Designing a minibinder for a DJ-1/PfpI domain-containing protein

The target is a DJ-1/PfpI domain-containing protein from Poaceae, or possibly one domain of it.

Target sequence: MTVDWADIDVDDYECVVVPNGRSPELLVTKEEAVALVAKFAAKGEVVGSINQGHLVLAAAGLLKGKRCAGRVPMRVISNLTGAVGVEPEGAVTDGKLVTAASWPDLAEFIAHLVDLLGITVSF

Starting binder: PSKRILILSPDDGLYVFRDDGGSSTGEVLRRPDGDEDSESARFVRALRAYVKSLEAFDEFMRRFQ

Modelled complex:
Amino acid sequence: MTVDWADIDVDDYECVVVPNGRSPELLVTKEEAVALVAKFAAKGEVVGSINQGHLVLAAAGLLKGKRCAGRVPMRVISNLTGAVGVEPEGAVTDGKLVTAASWPDLAEFIAHLVDLLGITVSF
Amino acid sequence: PSKRILILSPDDGLYVFRDDGGSSTGEVLRRPDGDEDSESARFVRALRAYVKSLEAFDEFMRRFQ
């Protein structure tokens, strides 16, 4: 069964992630994808992105006033859209926003995300 | 309670990772256009592997308390 973007109810989720790759360049041109990410943020849910995935967050206005992680050119785009501190490496959590600079930072990104969401820690 | 993570795919795909406090699953809600979006799929695999390693570590700690 295929679910349409319009059928996504943000209340069914605790988090949305936009991964890295050339793919966010196409995704950012889709108004429904940008709007969906903005809805997650508006509901106070966790939003994550890796490197070029930041394009979607920037388009949704989510980097304004936030600390994040991003490599060039995402550092430039993040600053232009209002980020107040962009780390060139690693992962950064700022409130409900989790960002990572690049694929080498994937493990750190996931650790930040899992910790923020409270996944699978019993001690 | 369960945690659901929506993962966006550039090829119009949607993936879900769900964790139920000790078990986890990955689901495809909307298949990407074309054969596969390797970046989104790679992320889901990495996330699942990470969560499984936490589950395994937690099991180890309980056994060797």

All structures here are computer models, and every effect on binding is predicted from them rather than measured.

What does L6->Q do in the binder's first strand? The variant ranks lower than the starting design, which remains the running best. L6 rests against target Y13, V16 and F40 while its backbone hydrogen-bonds to target C15 and V17. With glutamine, the binder cannot be placed reliably, perhaps because a polar amide suits this greasy patch poorly.

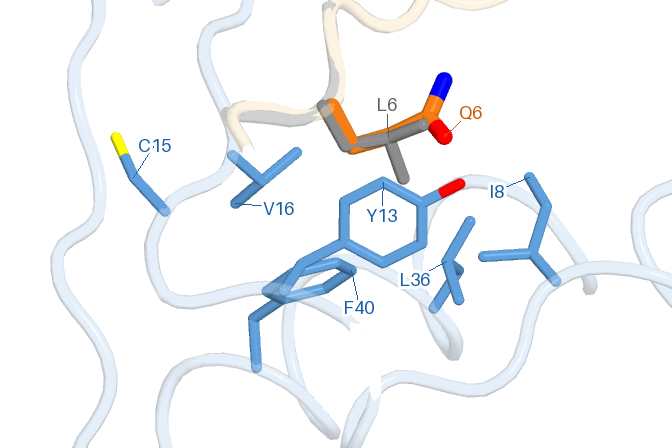
L6->Q, with the old side chain gray, the new one orange and target residues, including Y13, V16 and F40, blue. In every panel, a dashed line is a polar contact in that particular model; the discussion ignores those that don't recur across predictions.

How does the binder fare with S9->K in a loop and E39->D in its first helix? The pair underperforms in silico. S9 only grazes target L27, E39 lies against target N20 and G21, and the variant has no dependable bound model. Lysine adds bulk and charge while aspartate shortens the acid's reach, so either could be responsible.

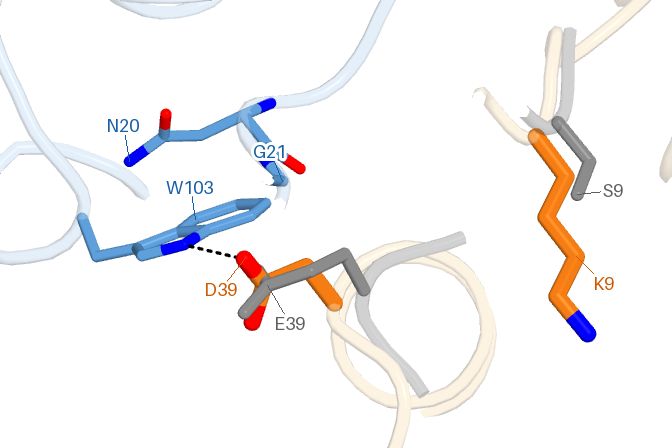
S9->K and E39->D, with target N20, G21 and W103.

What follows from L14->K in the second strand? Computed binding goes down. The leucine meets target W5 and I8, both nonpolar. The lysine variant's placement is uncertain, but bringing a charge against these side chains is probably costly.

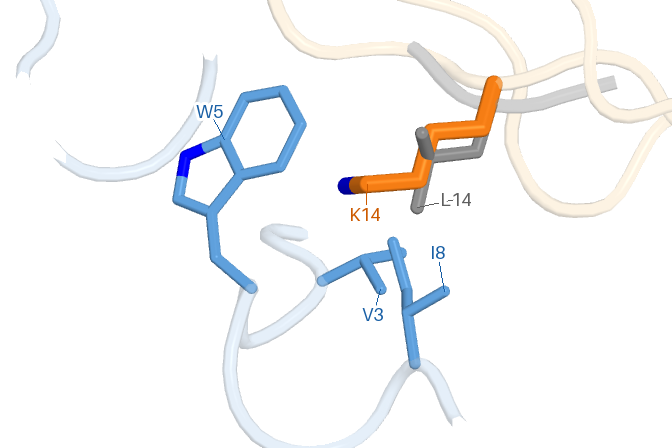
L14->K, with target V3, W5 and I8.

Does P10->L, in the loop after the first strand, help or hurt? It brings a predicted loss. P10 touches target S23, and no convincing pose emerges with leucine. Proline restricts the backbone, so it may hold the loop in a shape that fits the target.

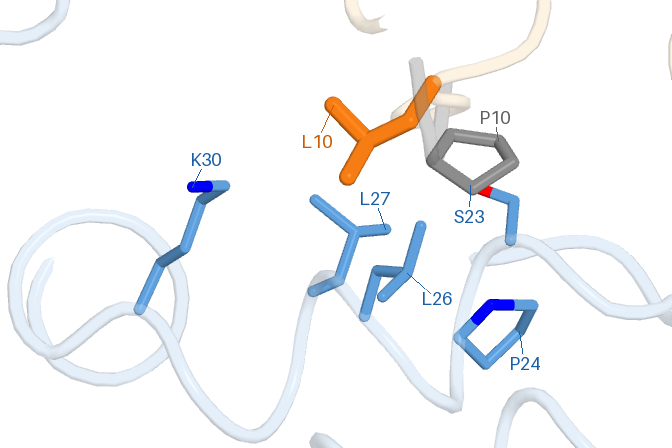
P10->L, with target S23, P24, L26, L27 and K30.

What about E55->T in the second helix? This ranks lower, and the bound arrangement becomes uncertain. E55 has no lasting contact with the target, so contacts do not explain the result. Threonine's weaker preference for helices is one possible cause.

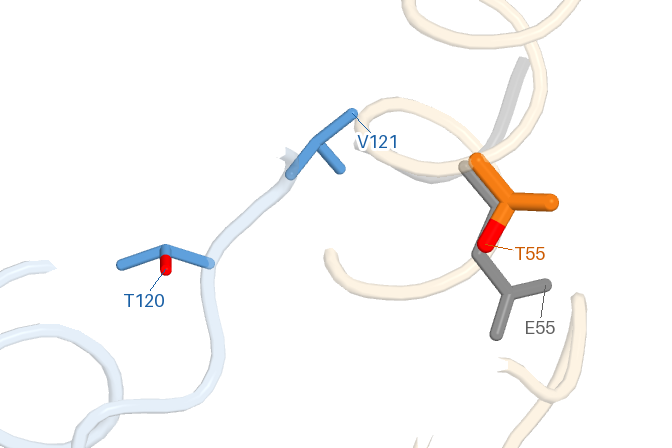
E55->T, with target T120 and V121.

Where does R4->W, in the first strand, leave the design? It is computed to be unfavorable, so the start is still the running best. R4 lies along target Y13 and hydrogen-bonds through its backbone to target E14. Tryptophan yields no trustworthy pose, and its rigid rings may fit this strand pairing less easily than a flexible arginine.

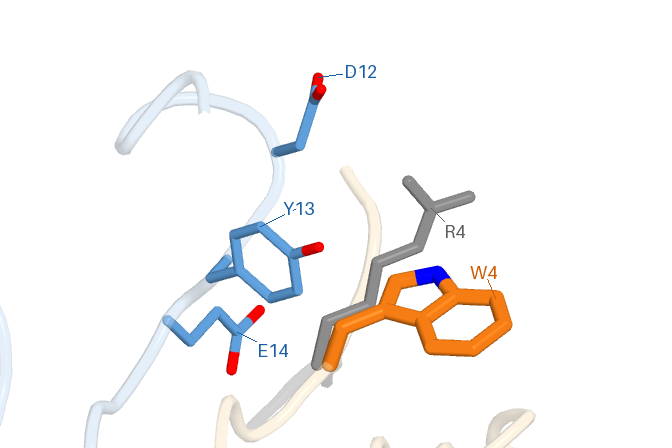
R4->W, with target D12, Y13 and E14.

What happens when D19->V in the second strand accompanies D37->Q in a loop? The result is a large predicted gain, and both changes enter the running best. Position 19 touches target I119 before and after, and valine is a more natural partner for isoleucine. Position 37 makes no steady contact in either form. Elsewhere, binder K3 gains target E14, and binder D12 trades a hydrogen bond to target W5 for backbone pairing with target V3, which also gains binder L14 and loses binder L29. Better nonpolar matching or reduced negative charge may help, but neither change can be credited alone.

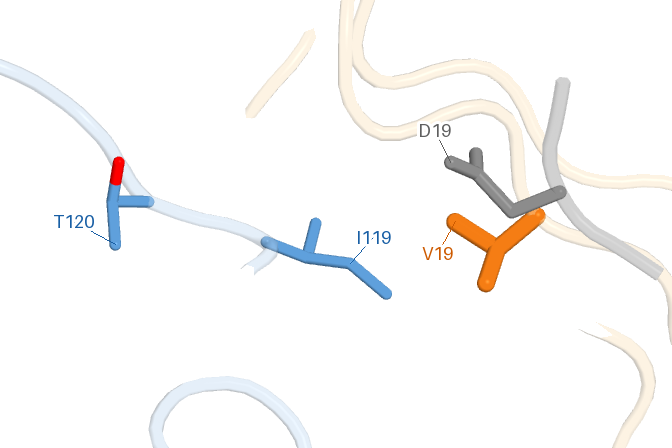
D19->V, with target I119 and T120.

How do L6->Y and the loop change G21->I perform together? They rank far lower than the running best. Y6 keeps leucine's partners and adds target L36, while I21 settles against target I119, which glycine only brushed. However, binder L8 loses target V16, binder L14 loses target I8, and binder D12 loses a salt bridge to target K30. The ring may displace its neighbors, though this pair cannot separate the two changes.

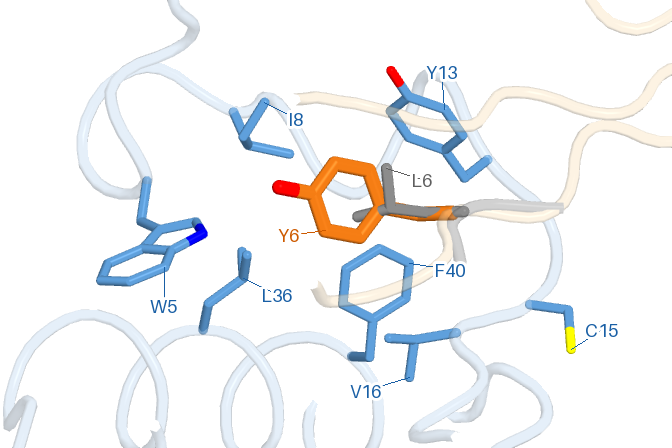
L6->Y, with target residues including Y13, V16, L36 and F40.

What does L6->W do at the same strand position? Computed binding drops steeply. In the running best, leucine nestles among target I8, Y13, V16 and F40, whereas tryptophan leaves the binder without a reliable placement. Alongside the glutamine result, this suggests that size and shape matter here as well as nonpolar character.

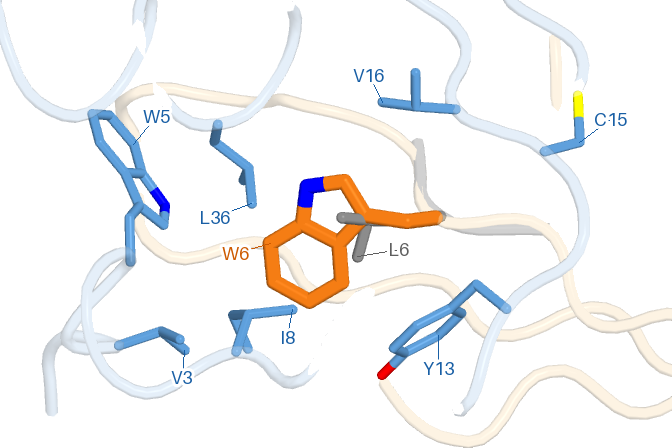
L6->W, with target residues including I8, Y13 and V16.

How does S2->Y, near the binder's N-terminus, compare? It underperforms in silico and is dropped. Serine and tyrosine alike only skim target E14, so the contacts offer no explanation.

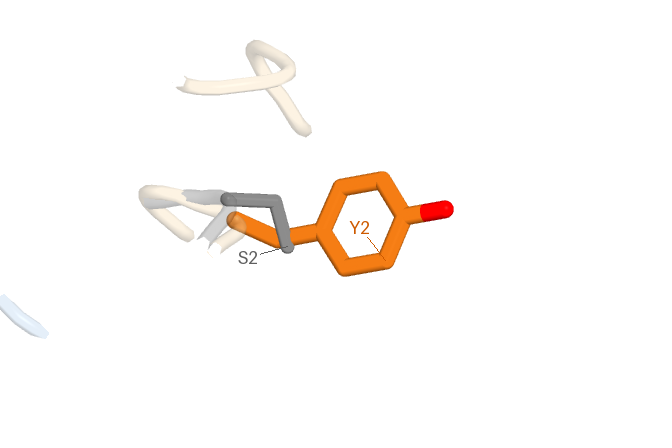
S2->Y, with no target residue close enough to be drawn.

And L6->Y by itself? A large predicted loss follows. Tyrosine retains the backbone bonds and reaches target L36, but gives up target V16. Binder L8, D12 and L14 shed the same contacts as in the paired variant. Tyrosine therefore does harm without G21->I, plausibly by crowding a site that leucine already fills.

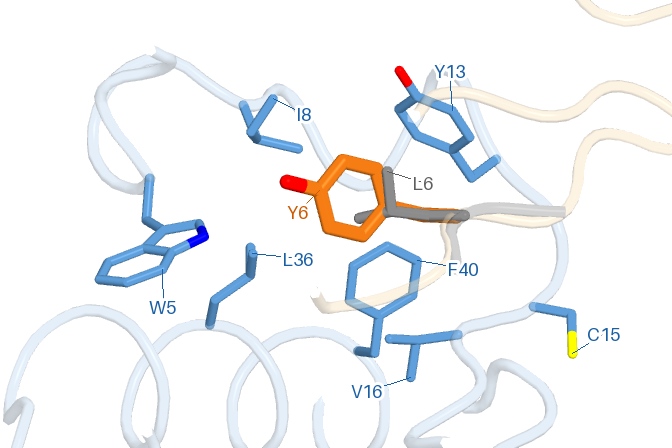
L6->Y alone, with target residues including I8, V16, L36 and F40.

What comes of I5->V in the first strand? The variant ranks far lower. I5 sits against target C15 and L117, and with valine no bound arrangement is well supported. Valine is just one carbon smaller and also favors strands, so the likely problem is insufficient reach into this nonpolar patch.

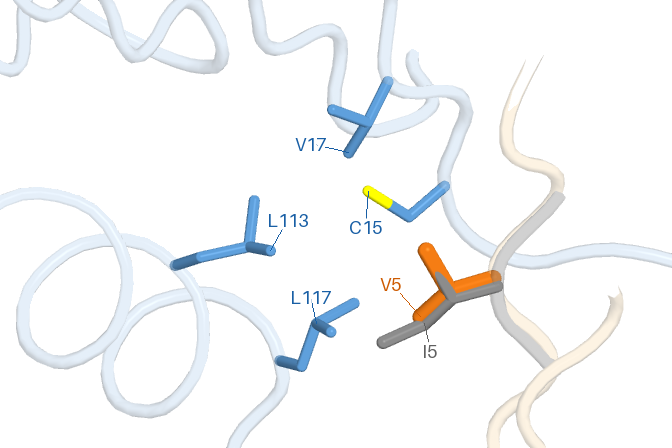
I5->V, with target C15, V17, L113 and L117.

Which way does L54->K, in the second helix, move the prediction? Computed binding goes up, and the change joins the running best. Leucine touches target V121, whereas lysine lies against target F123. Binder S24 gains target V121 and a hydrogen bond to the backbone of target S122, binder K3 gains target L117, and binder Y50 loses target V114. Lysine may suit the target's tail by offering a hydrocarbon stem while its charged tip stays in water.

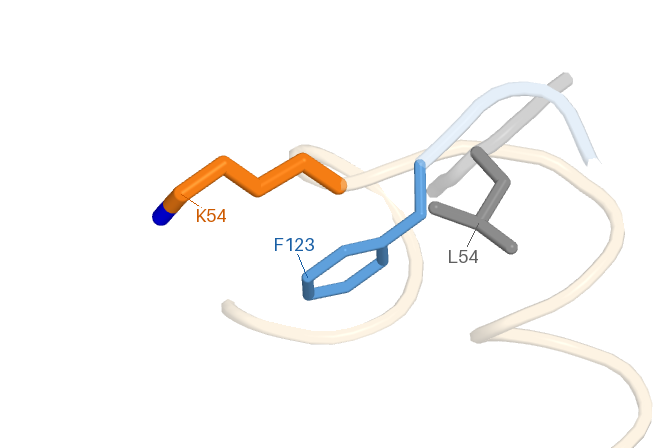
L54->K beside target F123, with the old binder laid onto the new pose.

What if I5->E is combined with S24->V in the third strand? The combination is computed to be strongly unfavorable and gives no dependable pose. Glutamate puts a charge where isoleucine meets target C15 and L117. Valine removes the hydroxyl from a serine that touches target V121 and hydrogen-bonds to target S122. Either could hurt, and their shares are unknown.

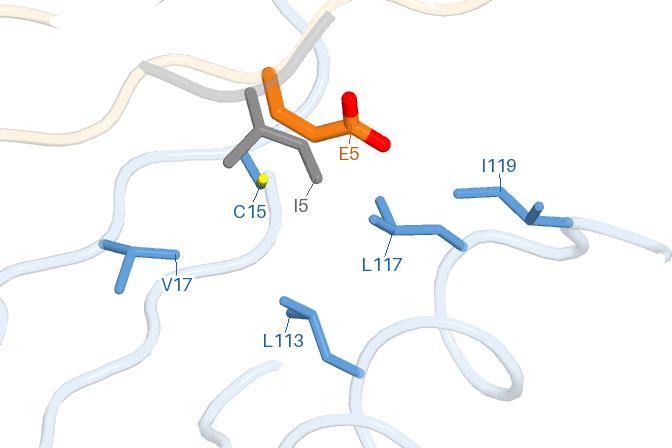
I5->E, with target C15, V17, L113, L117 and I119.

What is the effect of L8->I in the first strand? It outperforms the running best in silico and takes its place. Both isomers touch target W5, V16 and L27 and pair with the backbone of target V17. The differences lie in the next loop, where binder P10 leaves target S23 and gains target V18, P19 and G21, while binder D12 loses target V3 and K30. Branching closer to the backbone may steady the strand and redirect that loop.

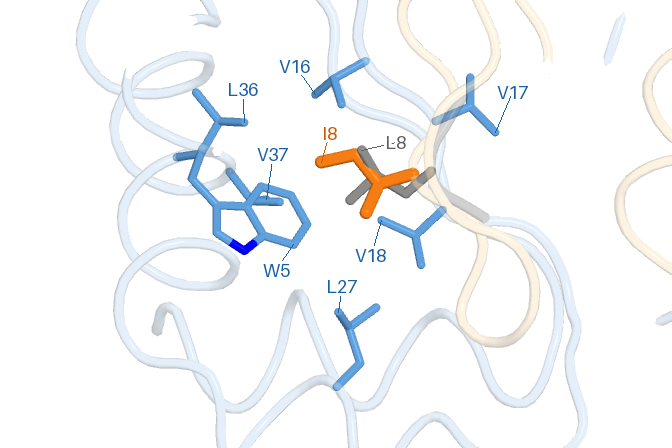
L8->I, with target residues including W5, V16, V17 and L27.

How does the loop change G13->A turn out? It gives a large predicted loss. Glycine lightly brushes target M1 and V3, while alanine holds no steady contact. Although some contacts form elsewhere, binder K3, L14 and S24 lose target L117, V3 and V121, respectively. Glycine may permit a backbone turn that alanine strains.

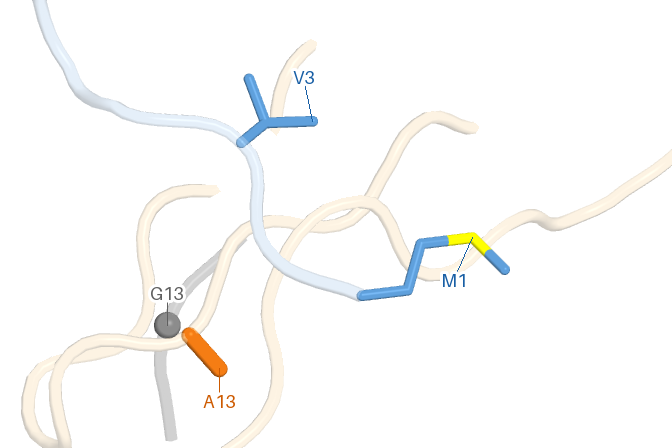
G13->A, with target M1 and V3.

What does P10->L do in the present running best? It ranks far lower and is discarded. Proline now lies against target V18, P19, N20, G21 and P24, while leucine meets target L26 and L27 instead. Binder D11 also loses target G21 and R22, including a hydrogen bond to the R22 backbone. Both tests of this change suggest that proline positions the loop.

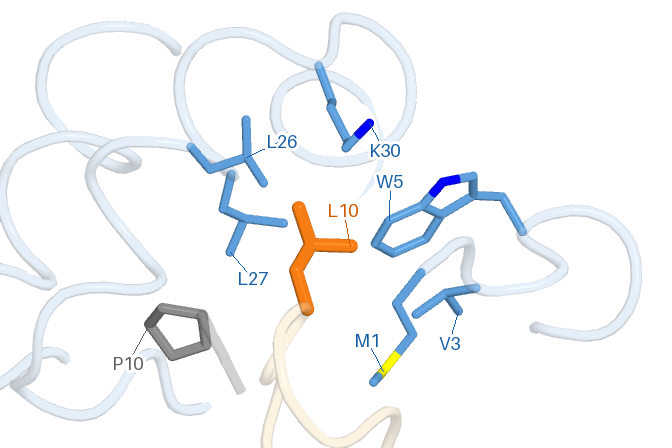
P10->L with target residues including L26, L27 and K30, the old binder laid onto the new pose.

The best design overall carries L8->I, D19->V, D37->Q and L54->K. It ranks far higher than the start, and its interface is modelled with confidence.

Final binder: PSKRILIISPDDGLYVFRVDGGSSTGEVLRRPDGDEQSESARFVRALRAYVKSKEAFDEFMRRFQ

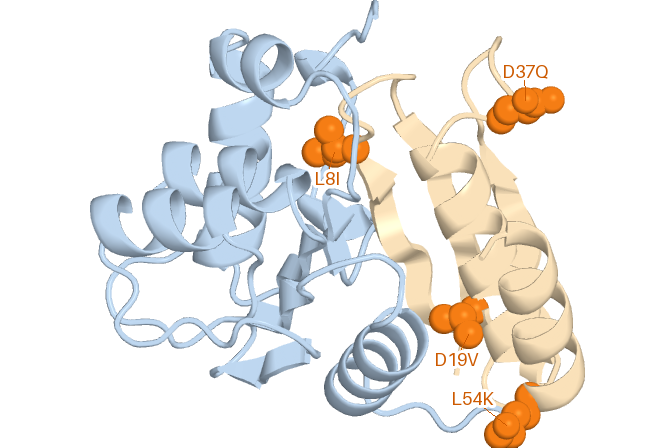
The final complex, with the target pale blue, the binder pale orange and side chains that differ from the start as orange spheres.

The predictions favor a binder whose first strand pairs with the backbone of target E14, C15 and V17 and presents closely fitted aliphatic side chains. That means isoleucine at binder positions 5 and 8 and leucine at 6, supported by R4 against target Y13 and a nonpolar L14 against target W5 and I8. In the adjoining loop, they favor keeping P10 and G13, probably for the backbone shapes these allow.

Toward the target's C-terminus, the favored design places binder V19, introduced together with Q37, on target I119, binder S24 on target S122, and binder K54 on target F123. Binder F43, Y50 and F57 cover a nonpolar surface that includes target L106, A107 and I110, although no variant tests them. The predictions discourage aromatic or polar replacements at binder position 6, a shorter side chain at 5, tryptophan at 4 and lysine at 14. Even positions with little or no target contact, such as binder S2 and E55, cannot be assumed free to change.